The target is a Sel1 repeat family protein from Parvularcula.

Target sequence: MSIETRIEEILSAERVPSADEMYRMGIEASTGVEGGGVDLVAAHKWFNLAALQGNEEAMFYRRQITEEMDSRQVAAAQRDAREWLRKHRPAVTPAA

Starting minibinder sequence: MDKELIEELIEYLRELKPRLNEKNRKIAEEIIELLKKADISSIEDAADYLEGIDDPDVDEDIKLFKSDLEDLIEKYKKENQ

Co-folded model of the target and the binder:
């Protein structure tokens, strides 16, 4: 990976969506606008991540859709969000 | 209590522990033991213990964990109402 490639990724924010973009991804997944139907696992993941970045509407919708999800779906969404954070925030040296 | 969600929470804390300082590792271990009890009072105690973890390197992970813990509590309350 060249330094210039890394800089372009940072400047474009290509790999890190904003809280508003995450919220919109959650809305789109929760409404089933594609022929594949509603994807509550993806919706929960994006709402959860958007809420972390300060989107309070996402926090509300995450709570609402959780009532419609079974435990397997919720666990999958939680795992996916955790994996996303791990990829976005690689392990750092613990602070003392 | 919902075993799948409890196991997911425990797994998350185990992944976080190497990134925590010594004080916060002990708190995480206590939370894991509370989650293993799998009753509502222990889960609510775990939420209280979580407030003791203050580490900027894992702040987003702790917030996500709190959100996941809310999912567990809310599903329990719905099933027992």
């Amino acid at each position: 990976m060249s330094i210039e490639t890394r800089i372009e990724e940072i400047l474009s924010a290509e790999r890190v969506p904003s809280a508003d973009e995450m919220y919109r991804m959650g809305i789109e997944a929760s409404t089933g606008v594609e022929g594949g139907g509603v994807d509550l696992v993806a919706a929960h993941k994006w709402f959860n991540l958007a809420a972390l970045q300060g989107n309070e509407e996402a926090m509300f919708y995450r709570r609402q859709i959780t009532e419609e999800m079974d435990s397997r779906q919720v666990a999958a969404a939680q795992r996916d969000a955790r994996e996303w954070l791990r990829k976005h925030r690689p392990a750092v040296t613990p602070a003392a | 209590m919902d075993k799948e969600l409890i196991e997911e929470l425990i797994e998350y804390l185990r992944e976080l522990k190497p990134r925590l300082n010594e004080k916060n590792r002990k708190i995480a271990e206590e939370i894991i033991e509370l989650l293993k009890k799998a009753d509502i009072s222990s889960i609510e105690d775990a939420a209280d213990y979580l407030e003791g973890i203050d580490d900027p390197d894992v702040d987003e992970d702790i917030k996500l964990f709190k959100s996941d813990l809310e999912d567990l509590i809310e599903k329990y309350k719905k099933e027992n109402q």

All structures and binding effects described here are computed, not measured.

What does L5K, a lysine for a leucine in the binder's first helix, do?

Result: A large predicted loss. Leu5 rests against the target's Val74 and Ala75, and with lysine there the model finds no reliable placement for the binder. That small nonpolar patch probably suits a leucine much better than a charged group that needs water around it.

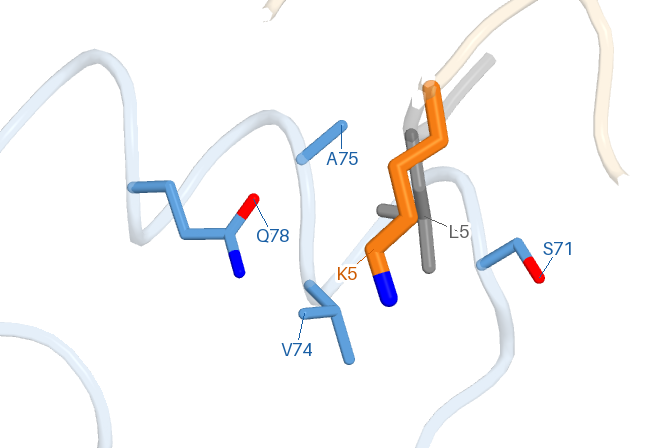
L5K beside target Ser71, Val74, Ala75 and Gln78, with the old side chain in gray, the new one in orange and target residues in blue. Throughout, dashed lines are the polar contacts of just the one model drawn; only those that persist from model to model count as bonds in the text.

How about R19K in helix 1 together with L64T in helix 4?

Result: The variant is far less likely to bind, by the model, and again has no dependable bound structure. Binder Arg19 has no consistent partner in the starting design, whereas Leu64 nestles among the target's Asn48, Leu52, Ala81, Arg82 and Leu85. A shorter, more polar threonine would fill that space poorly, making L64T the likelier cause, though the two mutations are not separated.

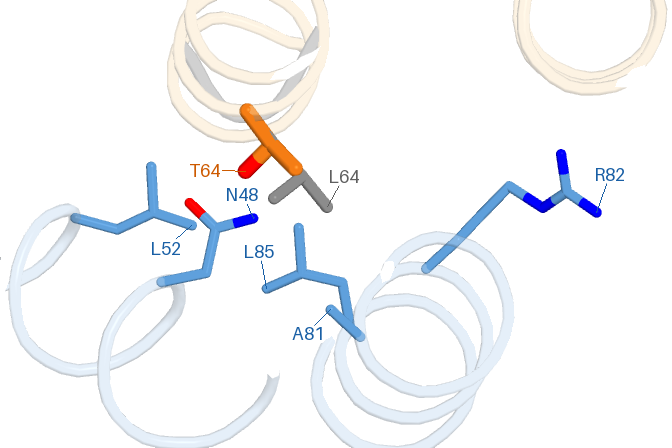
L64T, overlaid on the earlier design's pose, with target Asn48, Leu52, Ala81, Arg82 and Leu85.

What happens with S67N, in helix 4?

Result: Predicted binding is improved. Ser67 hydrogen-bonds to the target's Asn48 and Arg62. Asparagine keeps the bond to Asn48, makes a backbone hydrogen bond with Arg62 and also packs against that arginine. The larger amide seems to add surface contact while still satisfying polar neighbors. S67N is carried forward in the best design so far.

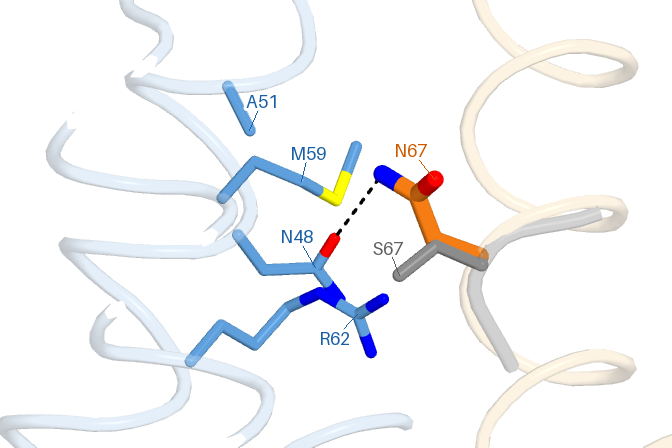
S67N with target Asn48, Ala51, Met59 and Arg62.

What does R19Y, an aromatic ring in helix 1, change?

Result: A weaker binder is expected. In the best design so far, Arg19 lies near another positive charge, the target's Arg89. Tyrosine removes that pairing and leans on target Val92 and Pro94. Elsewhere, however, binder Asn67 loses its hydrogen bonds to target Asn48 and Arg62, which may outweigh the new packing.

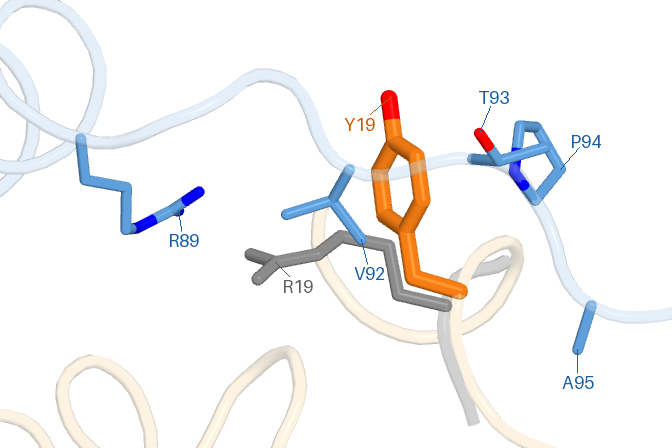
R19Y with target Arg89, Val92, Thr93 and Pro94.

What if D57Q, in a binder loop, is paired with E74I in helix 4?

Result: A predicted gain. Position 57 stays peripheral, grazing target Arg89 before and Val92 after. Binder Glu74 has no lasting contact, but isoleucine settles against the target's Arg63 and Thr66, whose carbon atoms offer a nonpolar surface despite their polar tips. Binder Asp71 also gains a hydrogen bond to Thr66, while Lys78 loses its salt bridge to target Glu67. The new packing is a plausible explanation, but neither mutation is tested alone. Both join S67N in the best design so far.

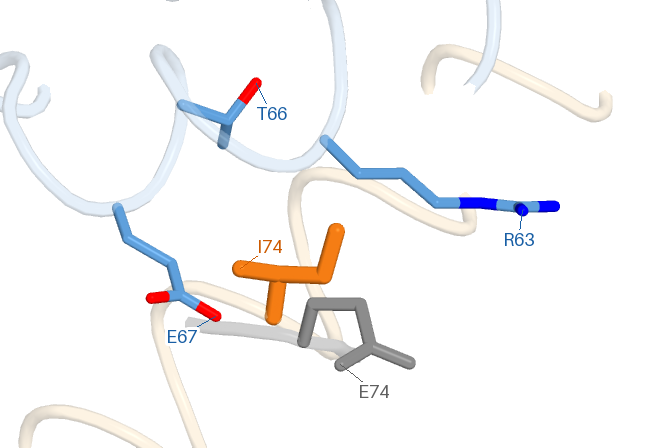
E74I with target Arg63, Thr66 and Glu67.

How does the design respond to L64M in helix 4?

Result: Predicted binding is essentially unchanged, so Leu64 stays. Methionine keeps leucine's contacts with target Leu52, Ala81 and Arg82 and adds Leu85, while binder Glu8 loses a backbone hydrogen bond with Arg82. The site appears to accept another hydrophobic side chain of similar size.

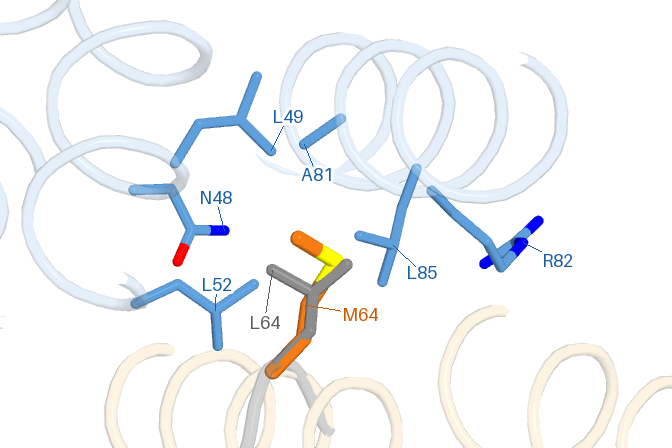
L64M with target Leu52, Ala81, Arg82 and Leu85.

And what if L64M comes with E70D, farther along the same helix?

Result: Again there is no clear predicted change, and neither mutation is kept. Met64 packs as in the previous trial. Asp70 gives up glutamate's packing against target Arg63 but retains the salt bridges to Arg62 and Arg63, suggesting that charge matters more here than length.

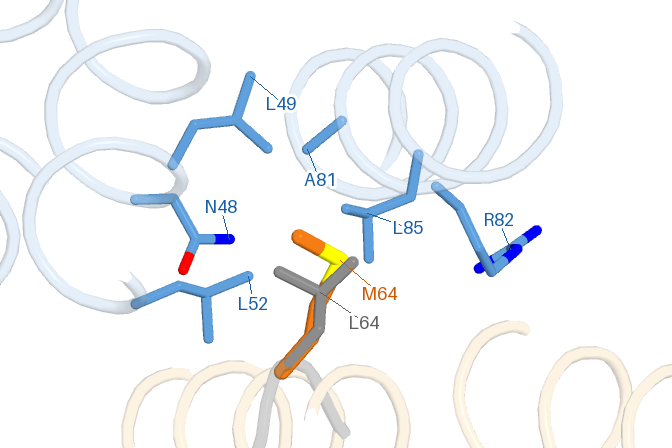
L64M among target Asn48, Leu49, Leu52, Ala81, Arg82 and Leu85.

What comes of V58L in the loop and E60P near the start of helix 4?

Result: The variant is about as likely to bind, by the model, and is not adopted. Neither side chain at binder position 58 engages the target. Proline loses Glu60's hydrogen bond to target Gln53, but still touches Leu85 and now meets Arg89. Proline is often tolerated in a helix's first turn, which may explain why it costs so little.

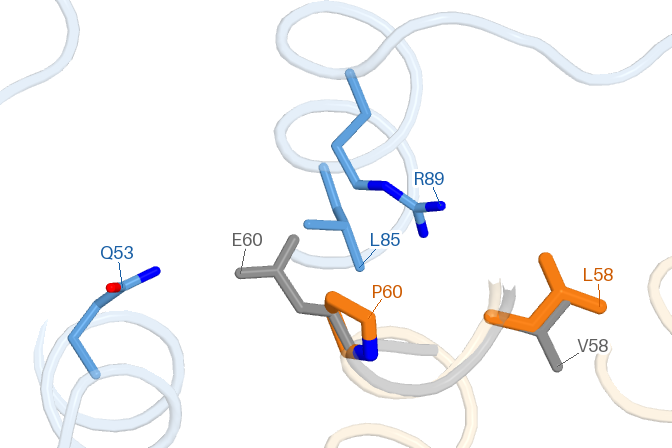
E60P and V58L with target Gln53, Leu85 and Arg89.

How does R19Y fare alongside K75L in helix 4?

Result: Predicted binding is reduced. Tyr19 lies against target Val92, Thr93 and Pro94. Binder Lys75 donates hydrogen bonds to the backbone of target Thr66 and Met69; leucine packs against Thr66, Ser71 and Val74 but cannot supply those bonds. Their loss may be the cost, although this trial alone cannot divide the effect between the mutations.

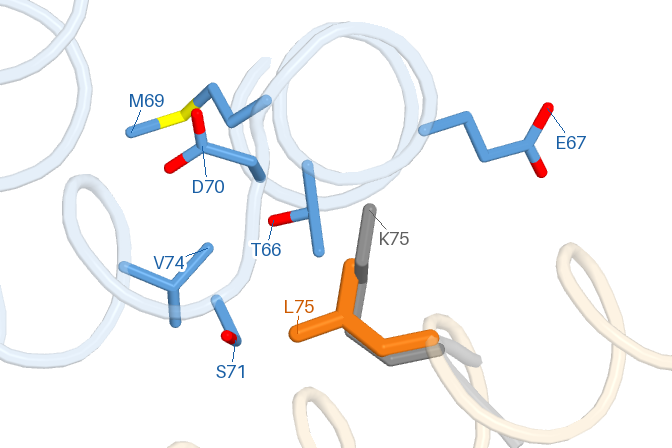
K75L with target Thr66, Met69, Ser71 and Val74.

What is the effect of L9V, a smaller hydrophobic residue in helix 1?

Result: This is expected to be a much weaker binder. Neither leucine nor valine has a steady contact with the target, so direct interactions do not explain it. Nearby, binder Asp2, Glu4 and Leu5 lose their contacts with target Ser71, Arg72 and Val74, respectively. Valine is shorter and less suited to helices, so it may disturb the internal packing that positions helix 1.

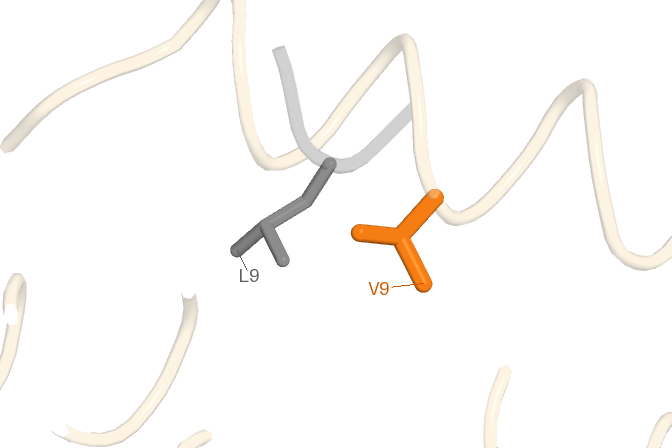
L9V, with no target residue near enough to be drawn.

What about L20M, in a binder loop, with D61E in helix 4?

Result: Neither a gain nor a loss is predicted, and the pair is set aside. Position 20 remains out of regular contact with the target. Glu61 preserves aspartate's salt bridge to target Arg89 and adds packing against Leu85, while binder Glu60 loses its hydrogen bond to target Gln53. Either acid seems adequate at position 61.

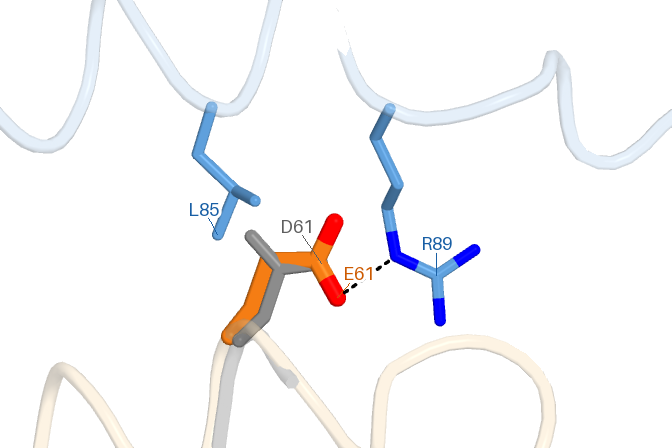
D61E with target Leu85 and Arg89.

What happens when L5G removes a side chain from helix 1?

Result: Predicted binding falls sharply. Glycine has nothing to put against target Val74 and Ala75, and binder Glu4 and Glu8 also lose their packing on target Arg72 and Ala75. Both the missing hydrophobic contact and glycine's tendency to loosen helices could contribute.

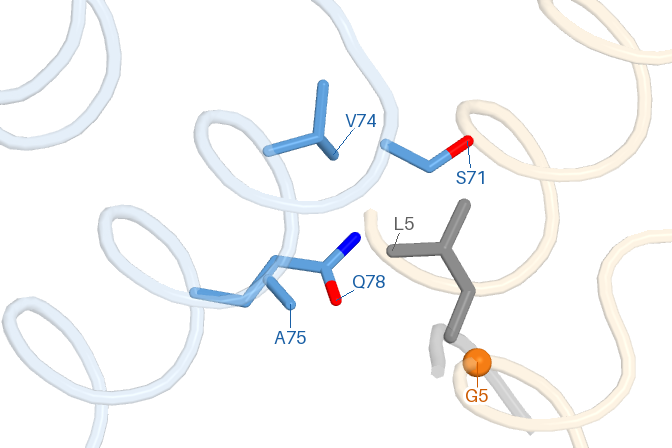
L5G with target Ser71, Val74, Ala75 and Gln78.

How do Y12F in helix 1 and I74P in helix 4 behave together?

Result: By the model, the variant is much less likely to bind. Phe12 packs against target Arg82 just as tyrosine does. Pro74 loses isoleucine's contacts with target Arg63 and Thr66, and binder Asn67 no longer packs against target Met59 and Arg62. A proline this far into a helix interrupts its backbone hydrogen bonds, so I74P is the main suspect, though it is not isolated.

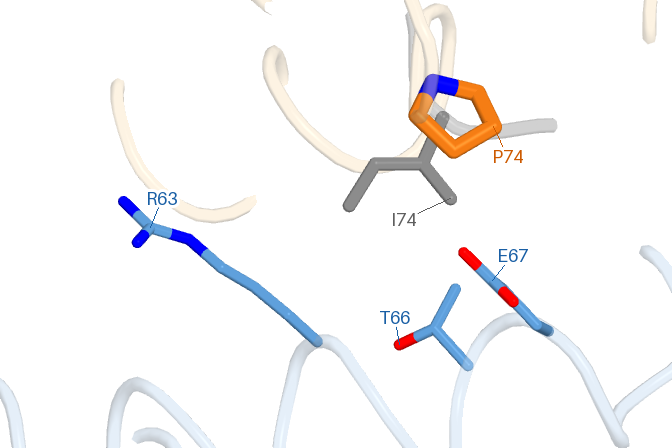
I74P with target Arg63, Thr66 and Glu67.

What does E70D do on its own?

Result: Predicted binding holds level, and Glu70 remains. The shorter acid again bridges to both target Arg62 and Arg63 without packing against Arg63. That bit of packing looks dispensable when the charge pairing survives.

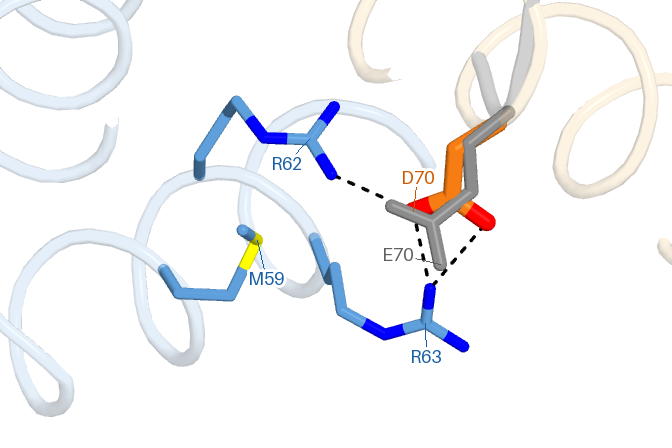
E70D with target Met59, Arg62 and Arg63.

What follows from E15R in helix 1 plus D68S in helix 4?

Result: A binder of similar strength is expected, and neither mutation is retained. Glu15's salt bridge to target Arg82 gives way to two neighboring positive charges, while Ser68 touches target Gln78 as aspartate does. The contacts do not explain why the charge reversal is tolerated; perhaps that salt bridge contributes little.

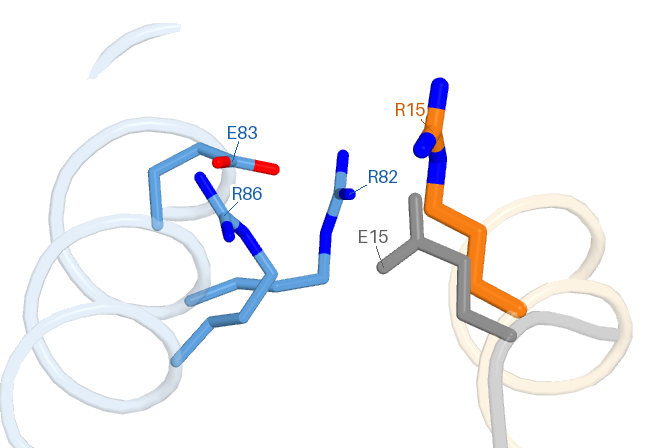
E15R with target Arg82, Glu83 and Arg86.

What if lysines go into helices 1 and 4, as R19K and E70K?

Result: A predicted loss. Lys19 drops arginine's contact with target Arg89, and Lys70 forfeits glutamate's salt bridges to target Arg62 and Arg63 without finding another partner. A positive side chain is a poor match for two arginines. Given the tolerance of E70D, the lost negative charge is a likely cause, though R19K may contribute.

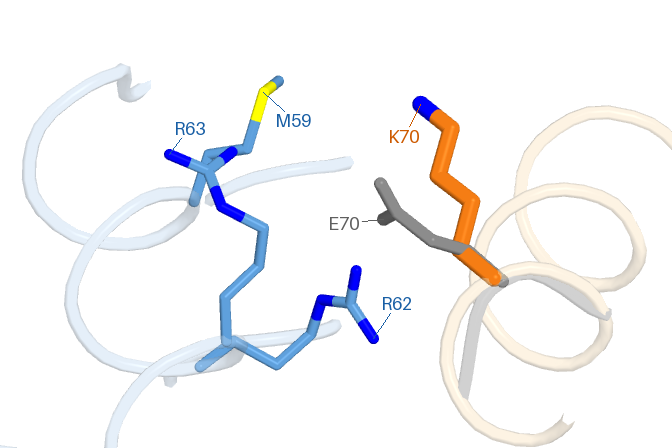
E70K with target Met59, Arg62 and Arg63.

How does the binder take D2L in its opening loop together with L5A in helix 1?

Result: Predicted binding is greatly reduced. Leu2 cannot replace Asp2's hydrogen bond to target Ser71, and Ala5 no longer holds contact with target Val74 and Ala75. The two effects are mixed here, but lysine, glycine and alanine at position 5 all accompany large predicted losses, pointing to a need for hydrophobic bulk.

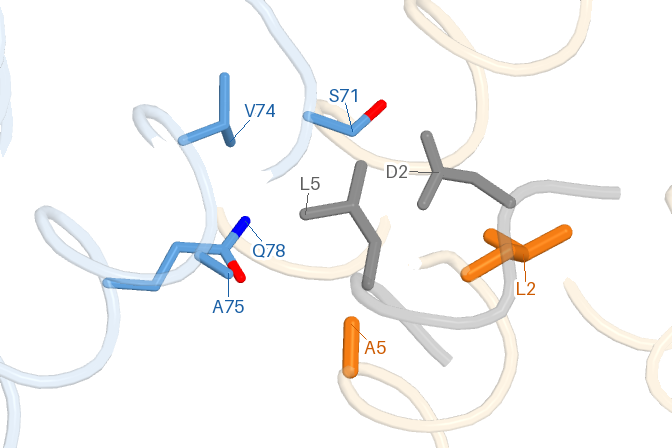
L5A and D2L with target Ser71, Val74, Ala75 and Gln78.

What does R19Y do alone, now that the design carries D57Q and E74I?

Result: This time predicted binding is about the same, so Arg19 stays. Tyrosine exchanges contact with target Arg89 for Val92, Thr93 and Pro94, while binder Glu8 loses its packing on target Ala75 and its backbone hydrogen bond with Arg82. The extra ring contacts bring no predicted gain in either background. This trial also suggests that K75L, alone or in combination, drives the predicted loss of the R19Y and K75L pair.

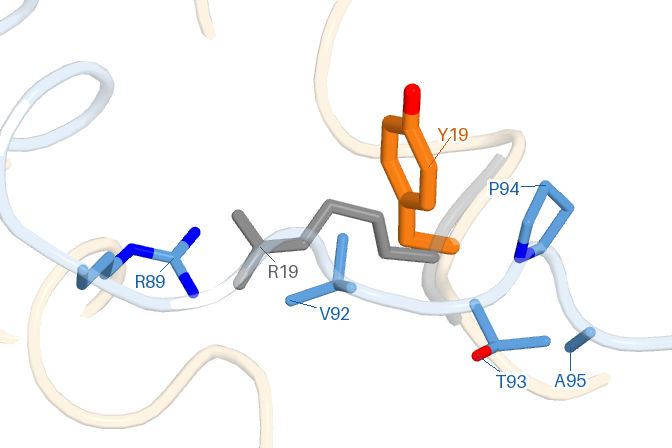
R19Y with target Arg89, Val92, Thr93, Pro94 and Ala95.

What about E15S in helix 1 with E60Y in helix 4?

Result: The model finds the variant about equally likely to bind, and it is not carried forward. Ser15 gives up the salt bridge to target Arg82. Tyr60 trades a hydrogen bond to target Gln53 for packing against Leu52, and still touches Leu85. The effects could cancel, but earlier trials also suggest that both positions are permissive.

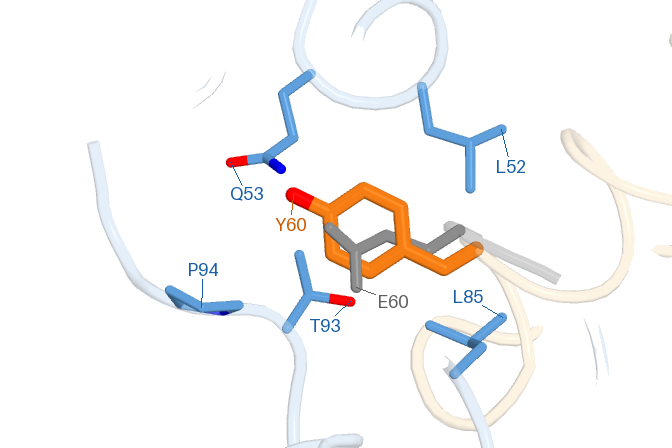
E60Y with target Leu52, Gln53 and Leu85.

The best design overall carries S67N, D57Q and E74I. It is expected to be a far stronger binder than the starting design, and its interface is modelled with confidence.

Final sequence: MDKELIEELIEYLRELKPRLNEKNRKIAEEIIELLKKADISSIEDAADYLEGIDDPQVDEDIKLFKNDLEDLIIKYKKENQ

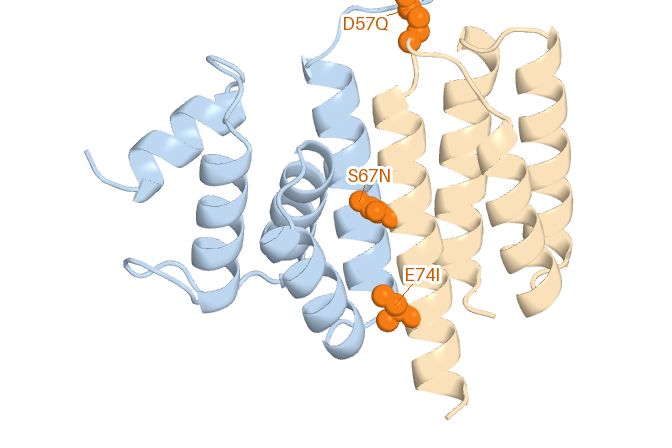
The final complex, with the target in pale blue, the binder in pale orange and the side chains changed by S67N, D57Q and E74I as orange spheres.

For this target, the predictions favor hydrophobic anchors on binder helices 1 and 4. Leu5 covers target Val74 and Ala75, and leucine or methionine at position 64 fits against target Leu52, Ala81 and Arg82. Ile74, introduced together with Gln57, adds packing on target Arg63 and Thr66. Binder Leu9 is also worth keeping, probably as structural support.

Around those anchors, the predictions favor matched polar groups: asparagine at binder position 67 for target Asn48 and Arg62, an acid of either length at 70 for target Arg62 and Arg63, and lysine at 75 for the target backbone at Thr66 and Met69. Binder Asp71 bonds to target His44, Arg62, Thr66 and Gln78, and binder Glu8 pairs with target Arg79 and Arg82, although no trial tests either residue. Binder positions 15, 60 and 61 appear more forgiving.

The predictions argue against a small or charged residue at binder position 5 and against valine at 9, and they show no benefit from tyrosine at 19. With less certainty, because these mutations come in pairs, they also disfavor threonine at 64, a positive charge at 70, proline at 74 and leucine at 75.